Interviewer: What is the target, and where is its site?

Designer: It is a helix-turn-helix domain-containing protein from Actinomycetes, possibly just one domain. The site is a largely helical, nonpolar patch bordered by charged residues. All structures and binding outcomes here are computed, not measured.

Interviewer: The target sequence is MTTAMEGLLAEVRRARELTTGPTAREIRRAAGLTQERLAAALGVDRTTLARWEAGTSRPRPAELATWVDLLDALRQEVA

The starting minibinder is DDEEEELLREFKEFMEEVRRELEKSPNPEARKKLEKLVDISIDAFEKLIDEGESLYEVVYFFDYLEGKFDRLIEELLKEDESEEE

Folding the sequences together gives this model.
């Protein structure tokens, strides 16, 4: 019921925090990954990832889902 | 204000497309589960707007849910196609 809705809202808010450029960059660097290596895992060009981290472009919905998943996994790994 | 109400209408239209895709699956349990998620997602979108969240937050929510459902539908339809040779 409302708990499921609150869970979904919390999930999306967390995703937004992870994909905020400075946060996303810090997670990637803490995991020891270059933009080139993470971009390869995402299936995008390095310059595309650089723009996402700079906040000058926005990933498409499918790219967003993949980026959130990878950032979440990396954050848990470096914790 | 009016922009967020337009986005809600578009989100509901997207969710109707999701429901139509779900009807293609022969798996009634998967369909039930995803239809519940559709309902929850619409409720969450309405709550986001009612709480007065910024347009940026509403657009982000839309994009995130679009990606989430596209992947869930793709996975469901892959399962149906796995019976091919």
């Amino acid at each position: 019921m409302t708990t499921a809705m609150e869970g979904l809202l919390a999930e999306v808010r967390r995703a937004r925090e992870l994909t905020t450029g400075p946060t996303a960059r810090e997670i990637r660097r803490a995991a020891g990954l270059t933009q080139e290596r993470l971009a390869a895992a995402l299936g995008v060009d390095r310059t595309t990832l650089a723009r996402w981290e700079a906040g000058t472009s926005r990933p498409r919905p499918a790219e967003l889902a993949t980026w959130v998943d990878l950032l979440d996994a990396l954050r848990q790994e470096v914790a | 204000d009016d922009e967020e109400e337009e986005l809600l209408r578009e989100f509901k239209e997207f969710m109707e497309e999701v429901r139509r895709e779900l009807e293609k699956s022969p798996n009634p349990e998967a369909r039930k589960k995803l239809e519940k998620l559709v309902d929850i997602s619409i409720d969450a979108f309405e709550k986001l707007i009612d709480e007065g969240e910024s347009l940026y937050e509403v657009v982000y929510f839309f994009d995130y849910l679009e990606g989430k459902f596209d992947r869930l539908i793709e996975e469901l339809l892959k399962e149906d196609e796995s019976e091919e040779e």

What comes of the swaps A44L, E75N and E81A?

Designer: They are predicted to be highly damaging. Ala44, in binder helix 2, originally rests against target Leu9, while both glutamates, in helix 3, lack steady target contacts. The variant has no reliable placement, and the contacts don't explain why.

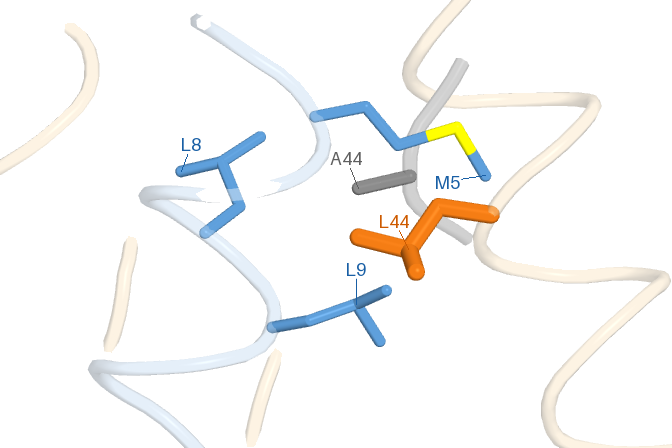
A44L is shown beside target Met5, Leu8 and Leu9, with the old side chain gray, the new orange and the target's residues blue. Only one of the repeated predictions is pictured each time, with dashes for its possible hydrogen bonds; a bond that most other predictions lack is treated as absent in the text.

Interviewer: What about L48M, V59I and Y64E?

Designer: The calculation strongly disfavors them, leaving the binding mode uncertain. Binder Leu48 normally meets target Leu9, and Val59 grazes target Arg58. Binder Tyr64 hydrogen-bonds to target Glu11 and covers Val12, Ala15 and Val68; glutamate would probably sacrifice that packing and repel Glu11.

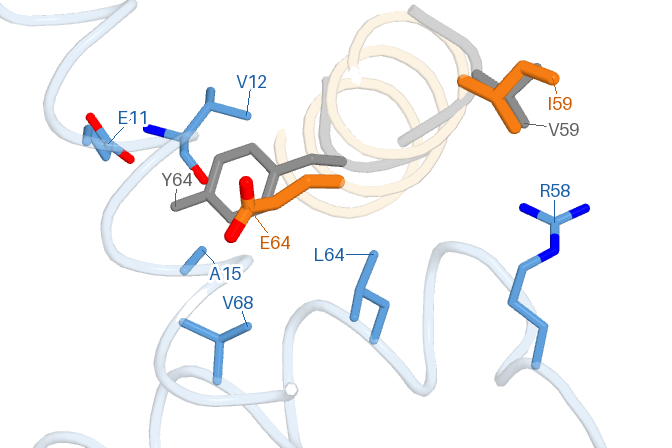
Y64E and V59I are overlaid on the earlier pose near target Glu11, Val12 and Arg58.

Interviewer: And D43F, E51Q and Y60N?

Designer: The predicted effect is sharply negative, with no convincing complex. Binder Asp43 and Glu51 only brush the target, but Tyr60 lies against target Val12, Ala15, Arg16 and Leu64. Small, polar asparagine may leave that surface uncovered.

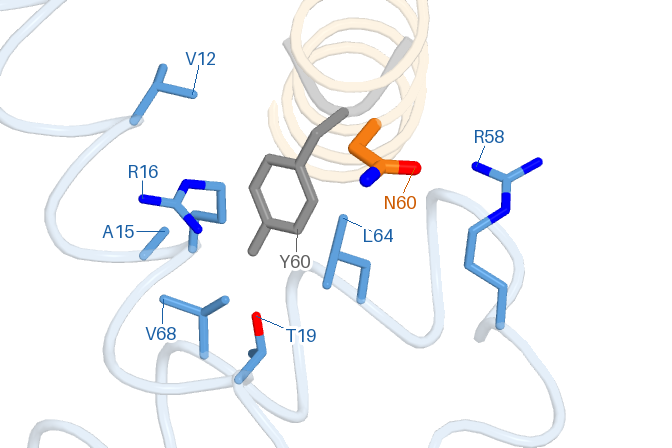
Y60N is overlaid on the earlier pose near target Val12, Ala15 and Arg16.

Interviewer: How do D50S, Y60F and K68R fare?

Designer: They are predicted to be neutral, so the start remains the working design. Binder Phe60 keeps the ring's packing but loses hydrogen bonds to target Thr19 and the Ala15 and Arg16 backbone, suggesting those are dispensable. Binder Arg68 preserves the salt bridge to target Glu11, Ser50 makes no steady contact, and Tyr64 gains packing against target Leu64.

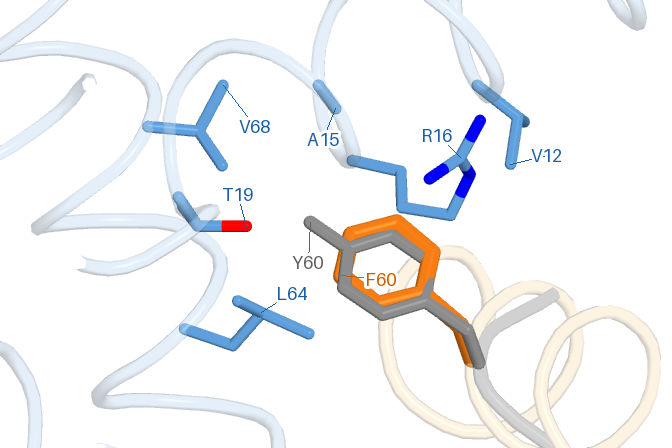
Y60F appears with target Val12, Ala15, Arg16 and Thr19.

Interviewer: What happens with I40L, E57D, E66V and R71K?

Designer: This round is predicted to be severely deleterious. Beforehand, binder Ile40 contacts target Ala4, Met5 and Leu8, and Glu66 meets target Pro61. Binder Glu57 and Arg71 form salt bridges with target Arg16 and Asp69. No dependable arrangement remains, perhaps partly because shorter side chains cannot reach those partners.

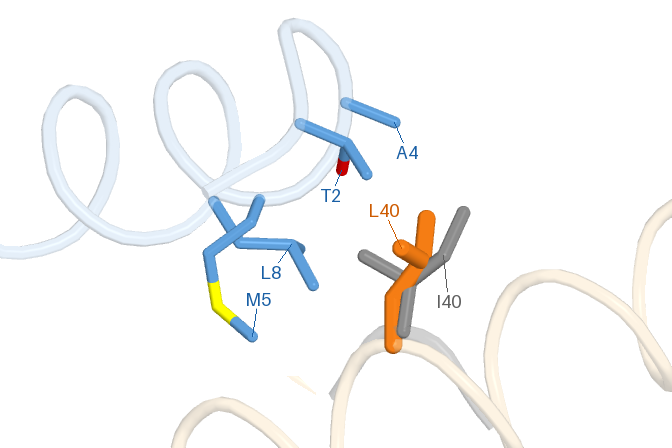
I40L appears with target Ala4, Met5 and Leu8.

Interviewer: And A44E, E51K, D63S and E66R?

Designer: They are heavily disfavored by the calculation, and the binder's position becomes unclear. Binder Glu44 would put charge beside nonpolar target Leu9, while D63S removes the salt-bridge partner of target Arg58. Either could contribute.

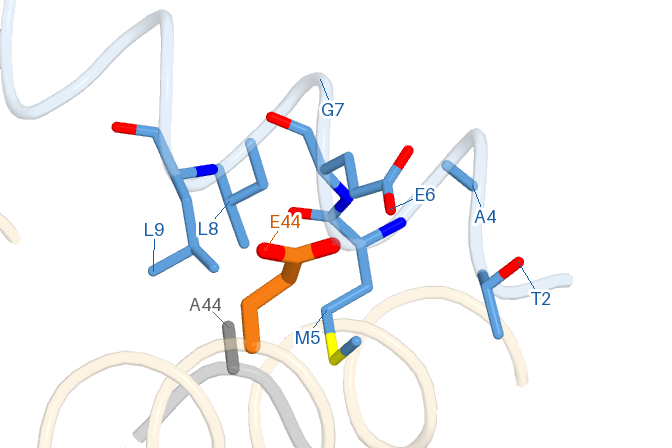
A44E is overlaid on the earlier pose near target Met5, Leu8 and Leu9.

Interviewer: What about A44L, Y60F, D70T and R71V?

Designer: The predicted effect is positive, and this becomes the working design. Where alanine reaches only target Leu9, binder Leu44 also reaches Met1, Met5 and Leu8, plausibly burying more nonpolar surface. Binder Phe60 retains the ring's packing. Thr70 and Val71 only skim the target, giving up Arg71's bonds to target Ala65 and Asp69.

Elsewhere, binder Glu53 gains a salt bridge to target Arg13, Asp43 meets target Met5, and Lys47 shifts from target Leu9 to Met1. Since A44L also appears in the damaging first round, the accompanying swaps evidently matter.

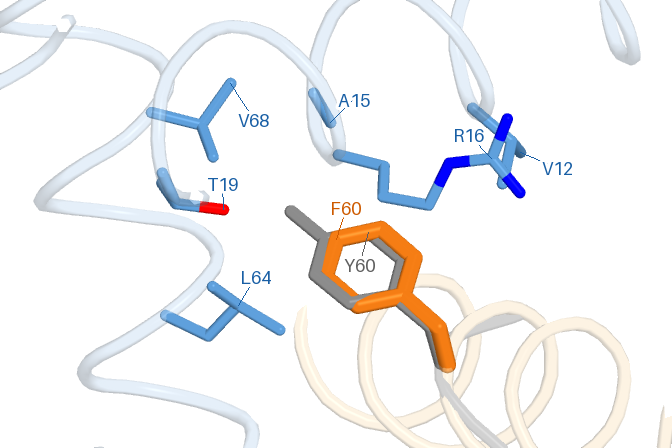
Y60F appears with target Val12, Ala15, Arg16 and Leu64.

Interviewer: From there, what do I40T, D63L and F69L do?

Designer: They are predicted to be tolerated, without gain, and aren't kept. Binder Thr40 retains target Ala4 and Met5 and adds Leu8. Binder Leu63 trades a salt bridge for packing against target Arg58, Pro61 and Leu64, possibly an even exchange. Binder position 69 has no steady contact either way.

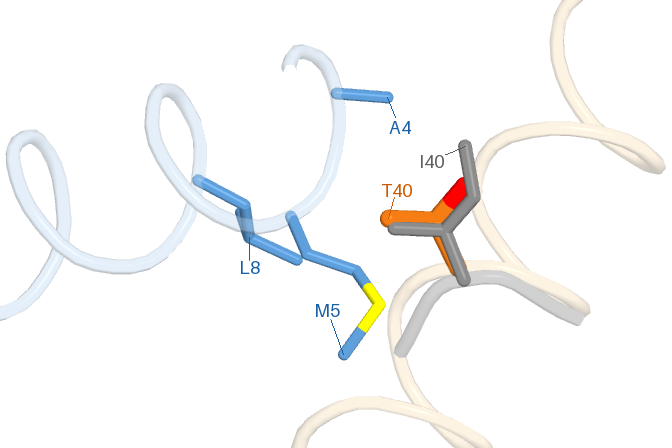
I40T appears with target Ala4, Met5 and Leu8.

Interviewer: How about D63G, L65I and K68E?

Designer: The predicted effect is strongly negative, with no trustworthy placement. The binder's partners for target Arg58 and Glu11 both disappear, and Glu68 probably repels the latter. L65I also reshapes a side chain that rests on target Leu8.

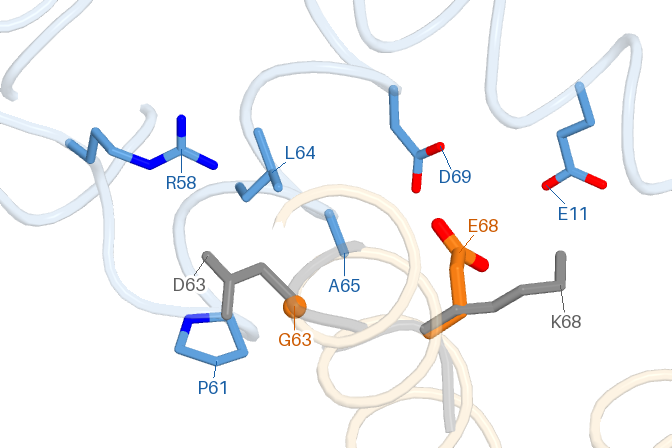
K68E and D63G appear with target Glu11, Arg58 and Pro61.

Interviewer: And D43M, Y64K, G67V and V71Y?

Designer: These are predicted to be very damaging, leaving the complex unresolved. Lysine could pair with target Glu11 but is unlikely to replace the broad packing of binder Tyr64. Binder Gly67 and Val71 both graze target Ala62 and Ala65, so larger residues may crowd them.

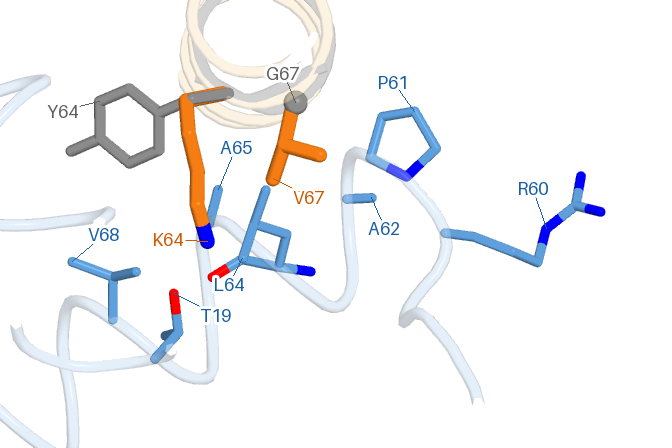
Y64K and G67V are overlaid on the earlier pose near target Pro61, Ala62 and Ala65.

Interviewer: What follows from D43P, K47L, E57L and G67N?

Designer: The calculation strongly disfavors the set and finds no clear fit. Binder Asp43 and Lys47 both meet target Met5, and proline could distort their helix. E57L removes the charge paired with target Arg16, and binder Asn67 may lack room.

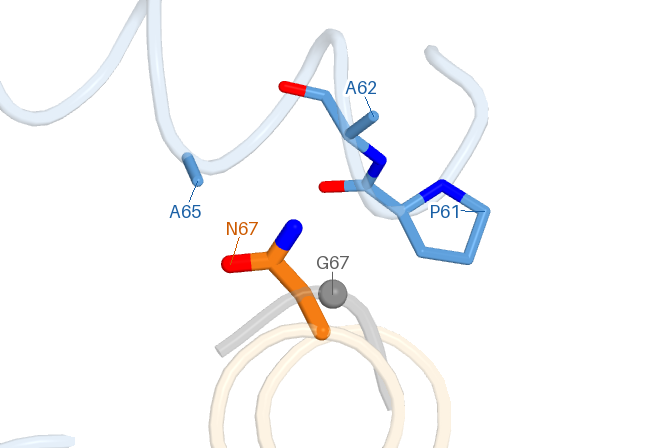
G67N appears with target Pro61, Ala62 and Ala65.

Interviewer: What about F45L, K47Y and E74R?

Designer: They are predicted to be beneficial and join the working design. Binder Tyr47 contacts target Met1 and Met5 as lysine does, but an aromatic face may suit methionines better. Binder position 45 still lacks steady contact, Arg74 newly brushes target Ala62, and Tyr64 adds target Ala65. No single swap can take the credit.

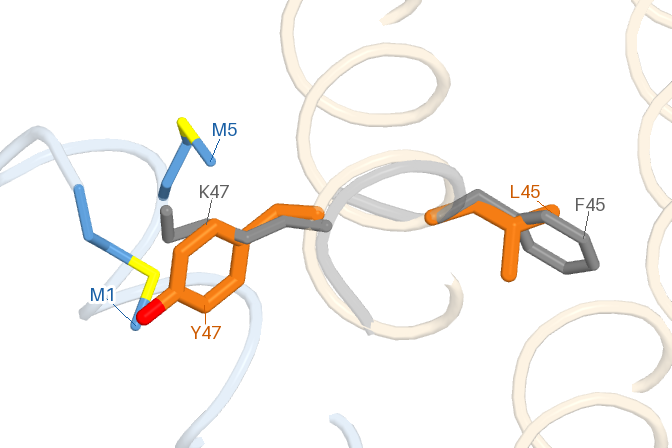
K47Y and F45L appear with target Met1 and Met5.

Interviewer: How do S41G, F60L, K68Q and R74V fare?

Designer: Their predicted effect is markedly negative, and the placement is unreliable. Leucine may cover target Val12, Ala15, Arg16 and Leu64 less fully than binder Phe60, and glutamine cannot form the salt bridge with target Glu11. Glycine might also loosen binder helix 2.

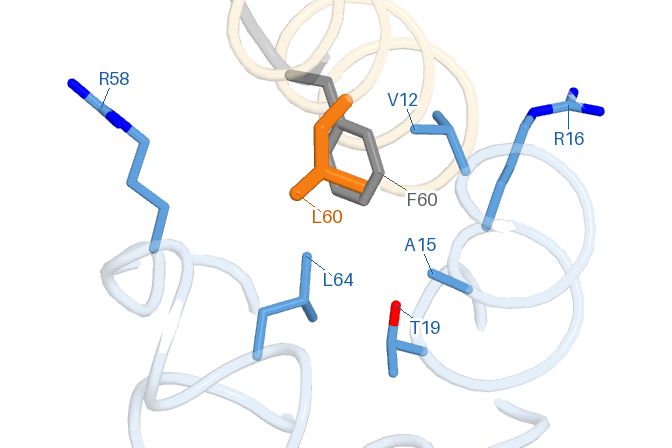
F60L appears with target Val12, Ala15, Arg16 and Leu64.

Interviewer: And L44F, F61R, E66H and G67D?

Designer: They are predicted to be highly deleterious, with no settled binding mode. Phenylalanine may be too bulky where binder Leu44 meets target Met5, Leu8 and Leu9. F61R would bring charge against target Val12, and G67D could crowd target Pro61.

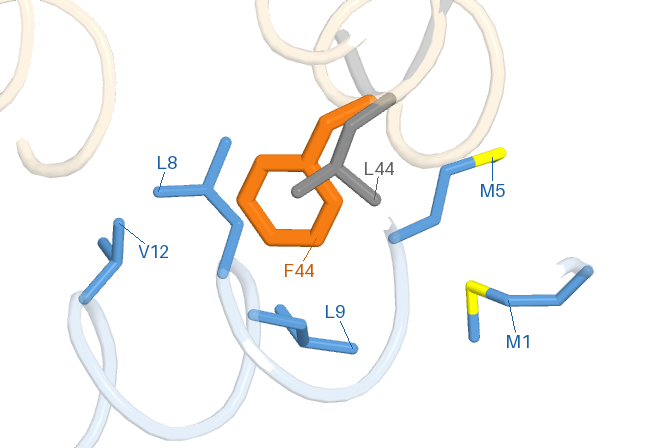
L44F is overlaid on the earlier pose near target Met5, Leu8 and Leu9.

Interviewer: What do I40T, D50G and D63L do?

Designer: This round is predicted to be neutral, so the working design stands. Again binder Thr40 adds target Leu8, and Leu63 exchanges charge pairing for packing around target Arg58. Binder position 50 still makes no steady contact.

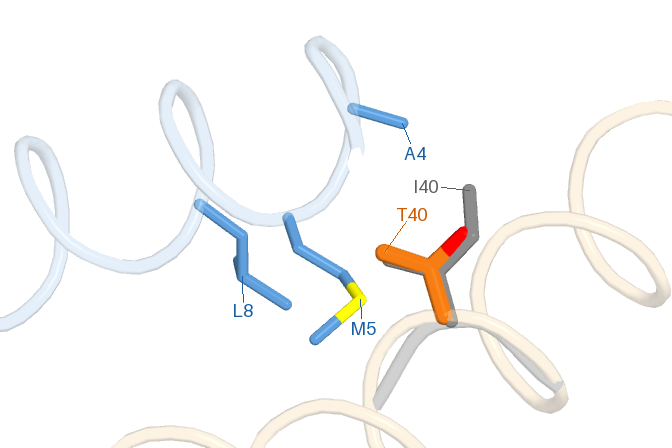
I40T is shown beside target Ala4, Met5 and Leu8.

Interviewer: What about Y47R, E53D, F61S and Y64E?

Designer: They are strongly disfavored by the calculation, which yields no credible complex. The binder loses rings covering target Met1, Met5, Val12 and Ala15, probably stripping much of its nonpolar interface. Its shorter Asp53 might also miss target Arg13.

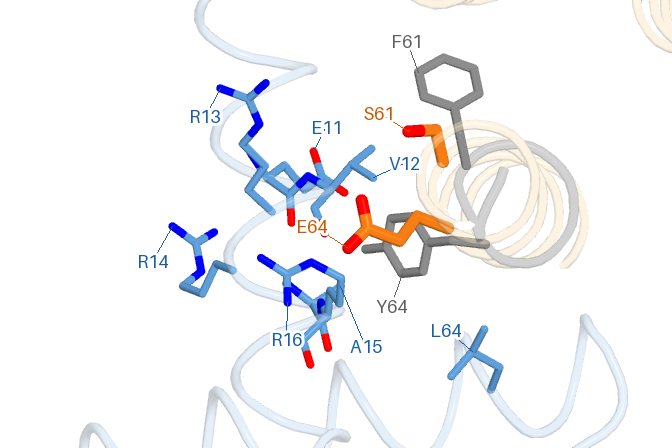
Y64E and F61S are overlaid on the earlier pose near target Glu11, Val12 and Ala15.

Interviewer: Which design comes out best overall?

Designer: The one carrying A44L, F45L, K47Y, Y60F, D70T, R71V and E74R. The calculation favors it greatly over the start, and its interface is confidently predicted.

Its sequence is DDEEEELLREFKEFMEEVRRELEKSPNPEARKKLEKLVDISIDLLEYLIDEGESLYEVVFFFDYLEGKFTVLIRELLKEDESEEE

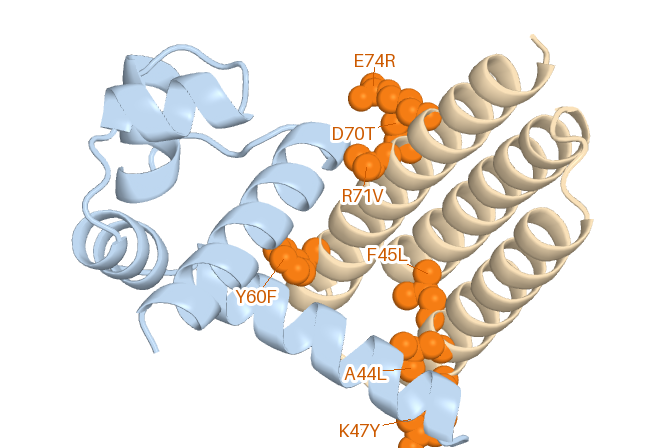
The final complex shows the target pale blue, the binder pale orange and side chains changed from the start as orange spheres.

Interviewer: So what does this target want from a binder?

Designer: The predictions favor a nonpolar center with complementary charges around it. On binder helix 2, Ile40, Leu44, Tyr47 and Leu48 cover the target's stretch from Met1 to Leu9. On helix 3, aromatic rings at 60, 61 and 64 surround target Val12, with either tyrosine or phenylalanine serving at 60. Binder Glu53, Glu57 and Lys68 pair with target Arg13, Arg16 and Glu11, respectively. Threonine at binder position 40 and leucine at 63 are tolerated together.

The predictions argue against losing those rings, putting charge at binder positions 44, 61 or 64, enlarging Gly67, or removing the positive charge at 68. Each warning is an inference, because those swaps always come with others.